# Minibinder variants against YjaB

A tyrosine on a helix of the putative bacterial N-acetyltransferase YjaB marked the site of a 67-residue minibinder, whose first and third helices both rested against it. All structures and changes in binding described here were predicted by computation, and none was measured.

Target sequence: MIRKFETRDTESIVDVWLSASKLAHPFLSDSFLKKETDNVRNLYLPNAETWVADVDGSVVGFIALLGNEVGGLFVDPHFHGRKLGKALVDQAVSLHGLIELEVFKHNKIGRKFYARYGFEKISEGYNDMSEQFVLRLRYSA

Starting binder: QKGALSDFLFFYLSAVQRLLKEVIALGGTEEEVRRIAGEEPPTSSSEEAEQAIRMIRALEELIAARQ

A model of the two together, with the target as the first chain:
Amino acid sequence: MIRKFETRDTESIVDVWLSASKLAHPFLSDSFLKKETDNVRNLYLPNAETWVADVDGSVVGFIALLGNEVGGLFVDPHFHGRKLGKALVDQAVSLHGLIELEVFKHNKIGRKFYARYGFEKISEGYNDMSEQFVLRLRYSA
Amino acid sequence: QKGALSDFLFFYLSAVQRLLKEVIALGGTEEEVRRIAGEEPPTSSSEEAEQAIRMIRALEELIAARQ
Repeated sequence: MIRKFETRDTESIVDVWLSASKLAHPFLSDSFLKKETDNVRNLYLPNAETWVADVDGSVVGFIALLGNEVGGLFVDPHFHGRKLGKALVDQAVSLHGLIELEVFKHNKIGRKFYARYGFEKISEGYNDMSEQFVLRLRYSA
Repeated sequence: QKGALSDFLFFYLSAVQRLLKEVIALGGTEEEVRRIAGEEPPTSSSEEAEQAIRMIRALEELIAARQ
């Protein structure tokens, strides 16, 4: 079930975010990611529109948005293959019609998912802040 | 030195950059942009995130006022 984030979900979201981030971003240290959990709790989640995937009372995924921009899509790796990522993106598309996001070129799992969903690449470039190549993707319903 | 950016921090910083470009395209002045950007570089990811969030809010207000 996809439902709106509630404050009681905060620690479940932190756990999902941490697990997914360790898998997706091996260049970030565990200590950096653990310190970032405070920012997820106190800064990022309160300032974003967030929807959660609730499976039998457990929050196992979420999508965070600023307007029509996807800031993050995170699904507990143990729950991959249940189309939860699709369900979360469907919610964002239902609310906003047109959505955009950026994905690191090296994020093969994310890029494959977005391509299968039907996102189009609208640009590619080197991003100085992250020191990574980044793709900008767009989906219109 | 590797950039230590989480997905969330990268997202917020990227939003700032996009909004700055939009303000400039709408005729925003250097003074307005400088005032919003502030003077002090952040020294931690928390300071960076707080600054980005404040900038996003200020930039969105400025864009709305020019439309």

That tyrosine, target Tyr44, met binder Phe8, Tyr12 and Ala49. Each mutant was built on and compared with the incumbent, the best design up to that point.

## Ser6Glu

Binder Ser6, in the loop before helix 1, hydrogen-bonded to target Glu36. Ser6Glu reduced predicted target engagement relative to the incumbent and was dropped. The mutant could not be placed reliably, but repulsion between neighbouring carboxylates was a plausible cause.

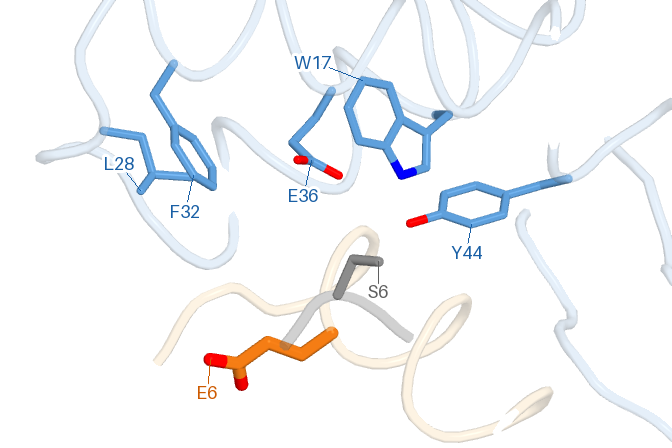
Ser6Glu, with the old side chain in gray, the new one in orange and target residues, including Phe32 and Glu36, in blue. Dashes in these pictures mark polar contacts in a single prediction; some don't hold up in repeat predictions, and the text doesn't count them.

## Ser46Thr

In helix 3, binder Ser46 hydrogen-bonded to target Asn39. Introduced into the binder, Ser46Thr gave a greatly improved predicted affinity, and the mutant became the incumbent. Threonine kept the bond and also packed against Asn39, although binder Ser45 lost its own bond to that residue. The added methyl group probably tightened the fit while preserving the hydroxyl.

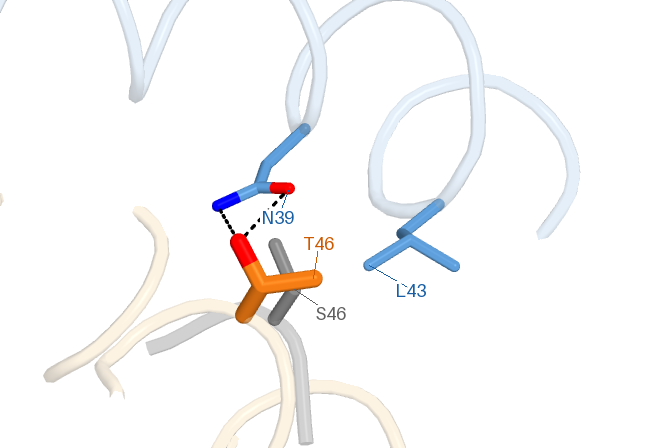
Ser46Thr beside target Asn39 and Leu43.

## Asp7Phe and Thr46Ser

Binder Asp7, in helix 1, hydrogen-bonded to target His25 and touched Phe74, while binder Thr46 held target Asn39. Under Asp7Phe with Thr46Ser, interaction was predicted to be strongly disfavoured, and the incumbent stayed. No dependable pose emerged. Reversing the threonine change probably contributed, so the cost of replacing the aspartate could not be separated.

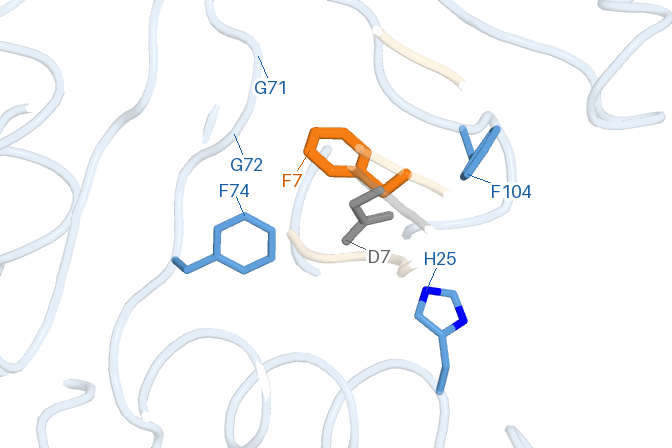
Asp7Phe near target His25, Phe74 and Phe104.

## Phe10Asn and Arg18Phe

On binder helix 1, Phe10 lay against target Phe104, Asn127, Met129 and Ser130. Binder Arg18 formed a salt bridge with target Glu69, close to the like-charged Arg136. The effect of Phe10Asn with Arg18Phe was a large drop in computed engagement, and neither was kept. The binder's placement was uncertain, and the loss of aromatic packing, the salt bridge or both could have been responsible.

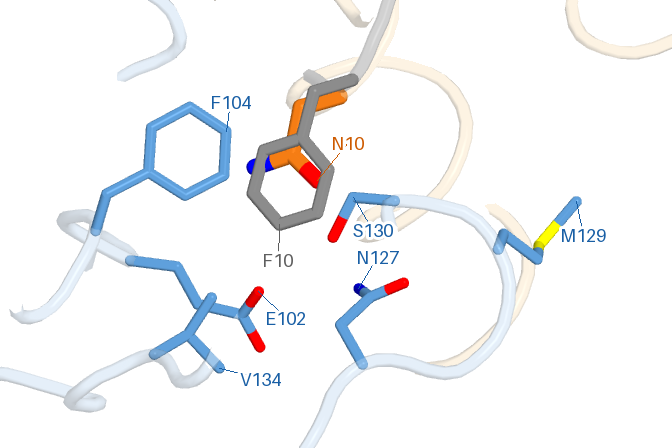
Phe10Asn among target Phe104, Asn127, Met129 and Ser130.

## Ser44Asp

Binder Ser44, in the loop before helix 3, had no lasting contact with the target. Once introduced, Ser44Asp improved the predicted affinity and was carried forward. The aspartate formed a salt bridge with target Lys35, suggesting that a complementary charge had put an idle position to use.

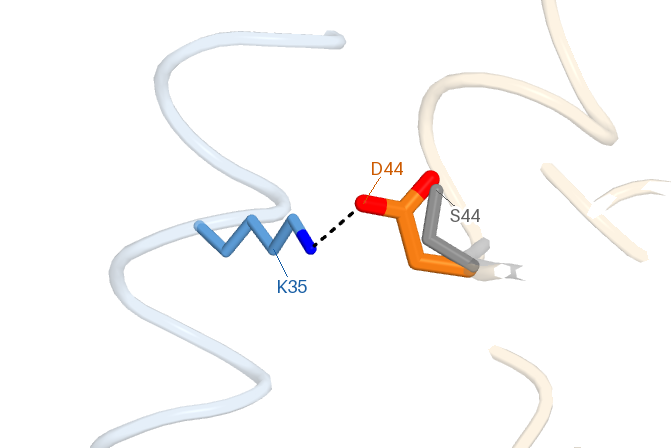
Ser44Asp beside target Lys35.

## Ala15Leu and Glu50Val

Binder Ala15, in helix 1, grazed target Leu66, and binder Glu50, in helix 3, rested on target Leu43. With Ala15Leu and Glu50Val, the modelled interaction was heavily disfavoured, and the pair was discarded. Leucine packed against Leu66 and valine still met Leu43, but binder Phe11 and Arg18 lost packing with target Leu65 and Glu69, respectively. Extra bulk may have nudged helix 1, although neither change was tested alone.

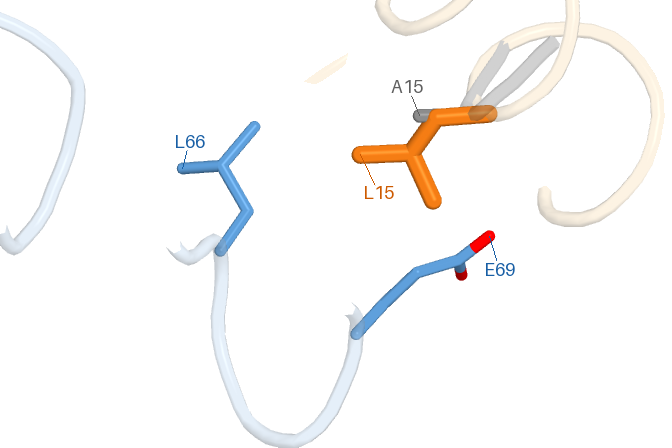
Ala15Leu near target Leu66 and Glu69.

## Tyr12Leu

Binder Tyr12, in helix 1, hydrogen-bonded to the backbone of target Tyr44 and packed against Tyr44, Asn47 and Leu66. Predicted engagement with Tyr12Leu fell far below that of the incumbent, so tyrosine stayed. Of those contacts, leucine retained only the Tyr44 packing, presumably lacking the reach and the hydroxyl for the rest. A new bond from binder Ser14 to target Glu102 evidently did not compensate.

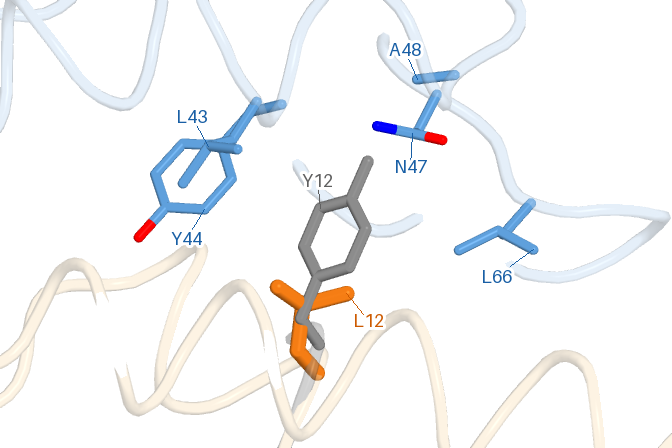
Tyr12Leu with target Tyr44, Asn47 and Leu66.

## Gly3Arg and Phe8Tyr

Binder Gly3, in the opening loop, had no consistent partner, whereas Phe8 of helix 1 sat among target Trp17, Val40, Tyr44, Phe62 and Ala64. Introduced together, Gly3Arg and Phe8Tyr improved the computed affinity, and both entered the incumbent. Tyrosine kept the same neighbours, and arginine only brushed target Met129. The contacts did not explain the gain or show which change supplied it.

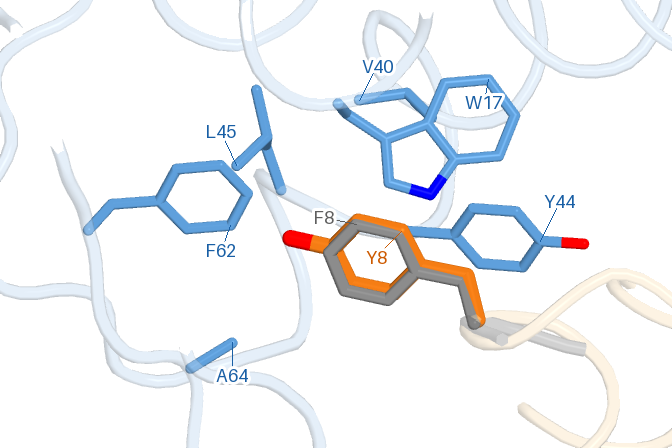
Phe8Tyr among target Trp17, Val40, Tyr44 and Phe62.

## Thr46Asn

Binder Thr46 both hydrogen-bonded to and packed against target Asn39. Under Thr46Asn, interaction was expected to be strongly disfavoured, and threonine was retained. Asparagine made the bond but, like serine, lacked the packing. This suggested that the close fit of threonine mattered beyond hydrogen bonding alone.

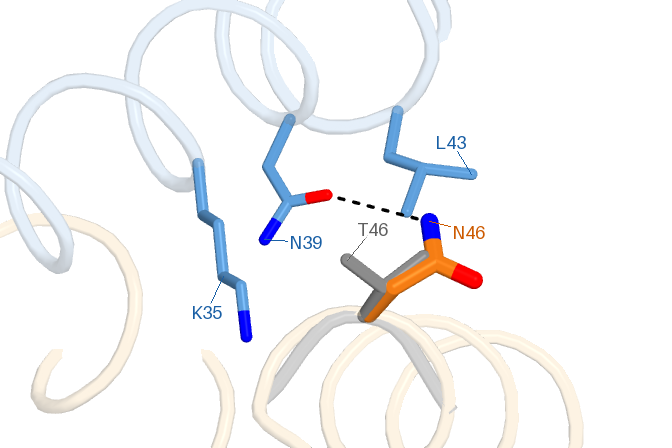
Thr46Asn near target Lys35, Asn39 and Leu43.

## Ala4Glu and Glu50Gln

Binder Ala4, in the opening loop, touched target Phe32, and binder Glu50 lay on target Leu43. Ala4Glu with Glu50Gln raised predicted engagement above the incumbent's, and both were adopted. The new glutamate packed against target Leu28 and Phe32 and hydrogen-bonded to the side chain and backbone of Ser29, while glutamine kept the Leu43 contact. Anchoring the loop was a plausible reason, but removing the charge at position 50 may also have helped.

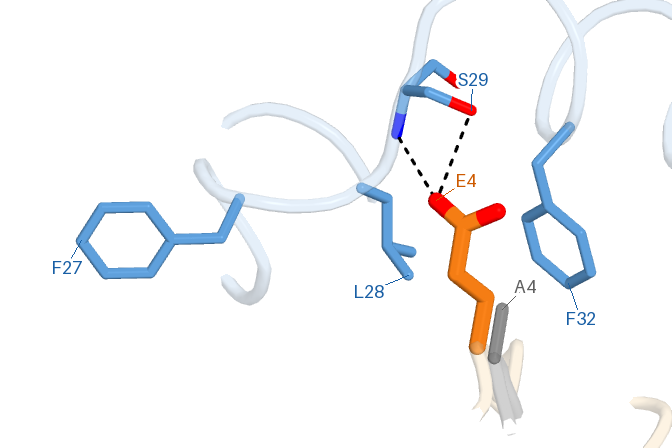
Ala4Glu beside target Leu28, Ser29 and Phe32.

## Ile53Lys

Binder Ile53, in helix 3, packed against target Leu43 and Asn47. Placed in the binder, Ile53Lys severely compromised the predicted affinity and was rejected. The model settled on no reliable arrangement. A flexible, charged side chain was probably a poor partner for the nonpolar Leu43.

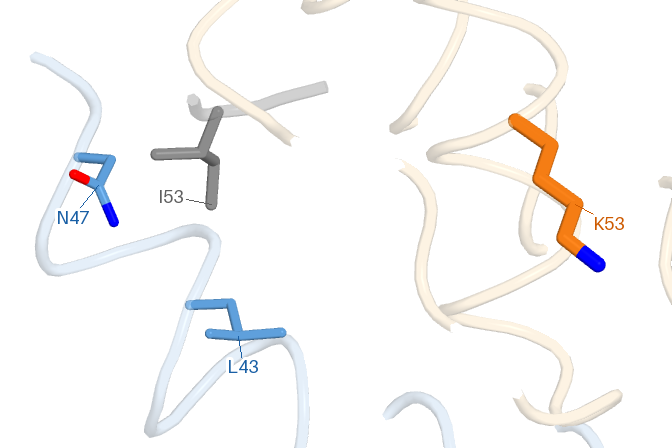
Ile53Lys laid onto the earlier design's pose, with target Leu43 and Asn47.

## Leu9Gln

Binder Leu9, in helix 1, made only glancing contact with target Glu36 and Tyr44. Under Leu9Gln, the computed interaction was sharply disfavoured, leaving the incumbent in place. Glutamine also touched the target only lightly, but binder Leu5 lost contact with target Met129, and binder Tyr8 with target Trp17. Leucine may have acted indirectly, holding its neighbours in position.

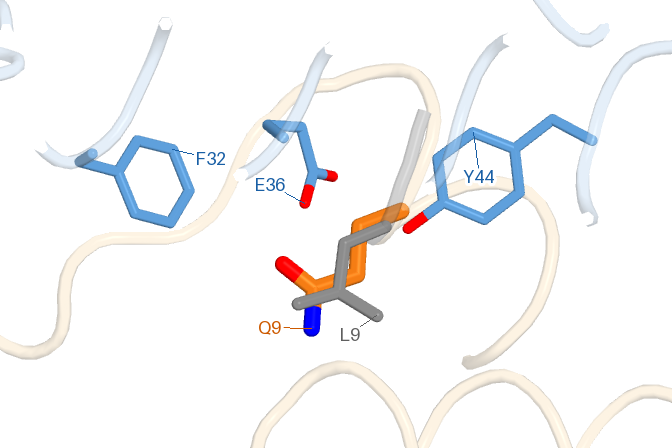
Leu9Gln near target Phe32, Glu36 and Tyr44.

## Tyr12Trp and Leu13Tyr

Binder Tyr12 by now hydrogen-bonded to the backbones of target Tyr44 and Ala48, and its helix neighbour Leu13 rested on target Met129. Tyr12Trp with Leu13Tyr greatly reduced predicted engagement, and neither was retained. No trustworthy pose was obtained. The missing hydroxyl at position 12, or crowding by either larger side chain, could have been the cause.

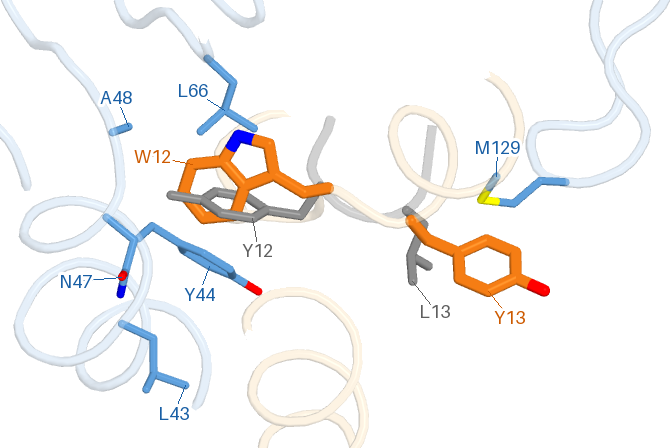
Tyr12Trp and Leu13Tyr laid onto the earlier design's pose, with target Tyr44, Ala48 and Met129.

## Tyr8Trp and Phe11Gln

Binder Tyr8 occupied the hydrophobic pocket around target Trp17. One helical turn along, Phe11 covered target Ala64 to Leu66 and Glu69 to Gly71. Introduced as a pair, Tyr8Trp and Phe11Gln compromised the modelled affinity and were dropped. Tryptophan additionally reached target Leu45 and Gly71, while glutamine kept only Gly71 and bonded to the backbone of target Glu102. Binder Tyr12 lost its backbone bonds. Either the missing phenyl ring or the bulkier indole may have outweighed the new contacts.

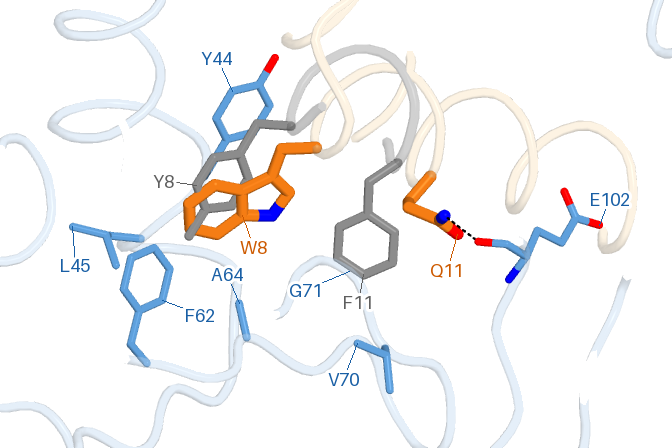
Tyr8Trp and Phe11Gln with target Leu45, Ala64, Gly71 and Glu102.

## Tyr8Val

The ring of binder Tyr8 contacted target Trp17, Val40, Tyr44, Phe62 and Ala64. Under Tyr8Val, interaction was predicted to be disfavoured, and the incumbent held. Valine reached only Trp17 and Tyr44, and probably left the pocket underfilled.

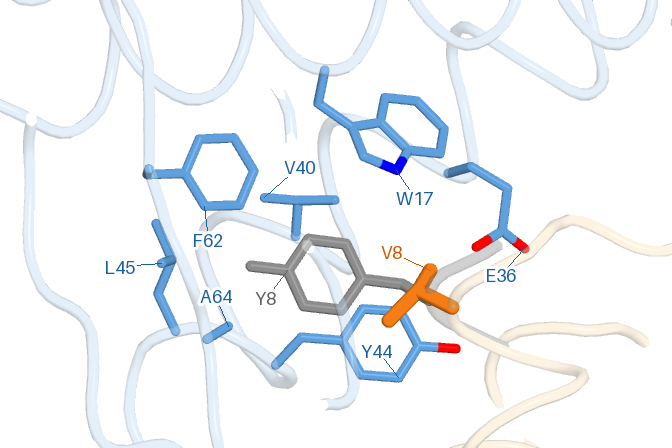
Tyr8Val among target Trp17, Val40, Tyr44 and Phe62.

## Tyr12Val

Binder Tyr12 spanned target Tyr44, Asn47 and Leu66 while bonding to the target backbone. Tyr12Val lowered computed engagement relative to the incumbent and was not kept. Like leucine, valine touched only Tyr44, again suggesting a need for the ring and its hydroxyl. The contacts did not reveal why valine cost less than leucine.

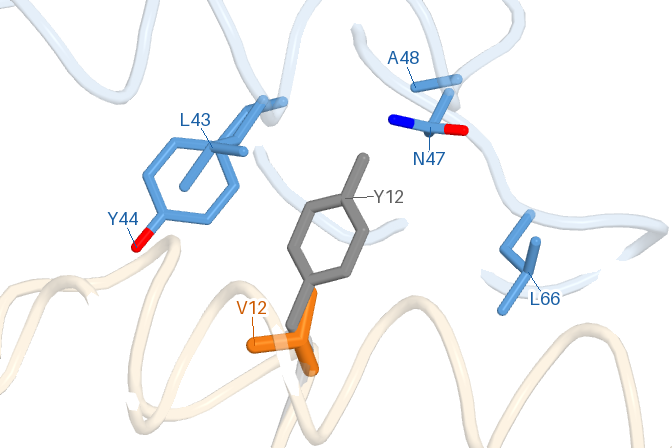
Tyr12Val with target Tyr44, Asn47, Ala48 and Leu66.

## Leu9Tyr

Binder Leu9 sat at the fringe of target Glu36 and Tyr44. Introduced into the binder, Leu9Tyr gave a much poorer predicted affinity, and leucine remained. Tyrosine packed against Tyr44, but the binder shifted: its Leu5 and Phe10 left target Met129, and its Tyr8 left target Trp17. As with glutamine, replacing leucine appeared to unseat other residues.

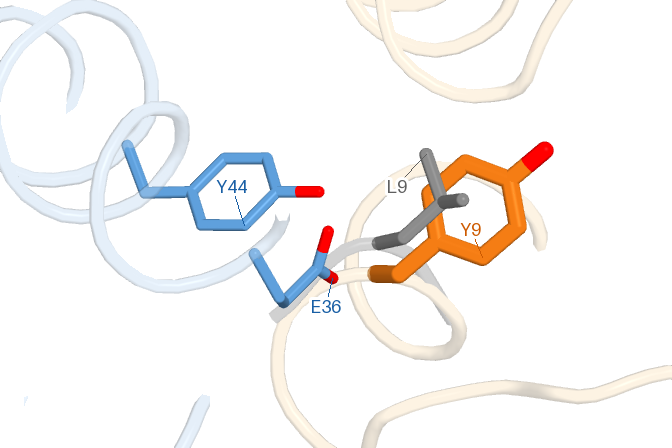
Leu9Tyr beside target Glu36 and Tyr44.

## The final design and what YjaB favoured

The best design carried Gly3Arg, Ala4Glu, Phe8Tyr, Ser44Asp, Ser46Thr and Glu50Gln, and ranked far above the start in predicted binding.

Final binder: QKRELSDYLFFYLSAVQRLLKEVIALGGTEEEVRRIAGEEPPTDSTEEAQQAIRMIRALEELIAARQ

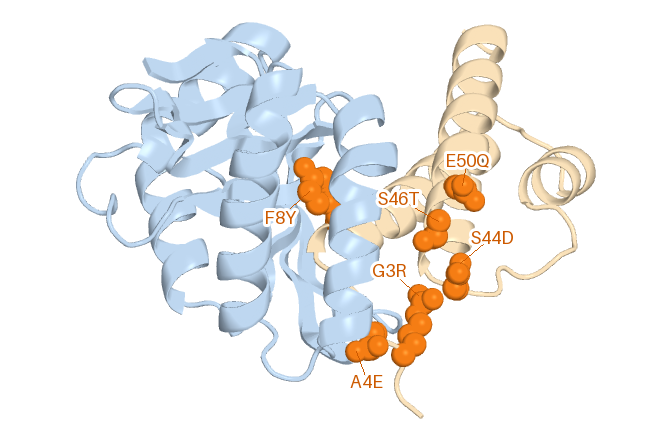
The whole final complex, with the target in pale blue, the binder in pale orange and side chains that differ from the start as orange spheres.

The predictions favoured an aromatic face on binder helix 1: a ring at position 8 for the pocket at target Trp17, and tyrosine at 12 to pack against target Tyr44 and bond to its backbone. Binder Asp7, Phe10, Phe11 and Arg18 also carried contacts, though each was changed only alongside another residue. In and near helix 3, the preferences were an acid at 44 for target Lys35, threonine at 46 for target Asn39, and a nonpolar side chain at 53 for target Leu43. Glutamate at 4, facing target Ser29, was favoured in company with glutamine at 50.

The predictions argued against glutamate at binder position 6, lysine at 53, valine at 8, aliphatic residues at 12, and glutamine or tyrosine in place of Leu9, however slight that leucine's own contact with the target.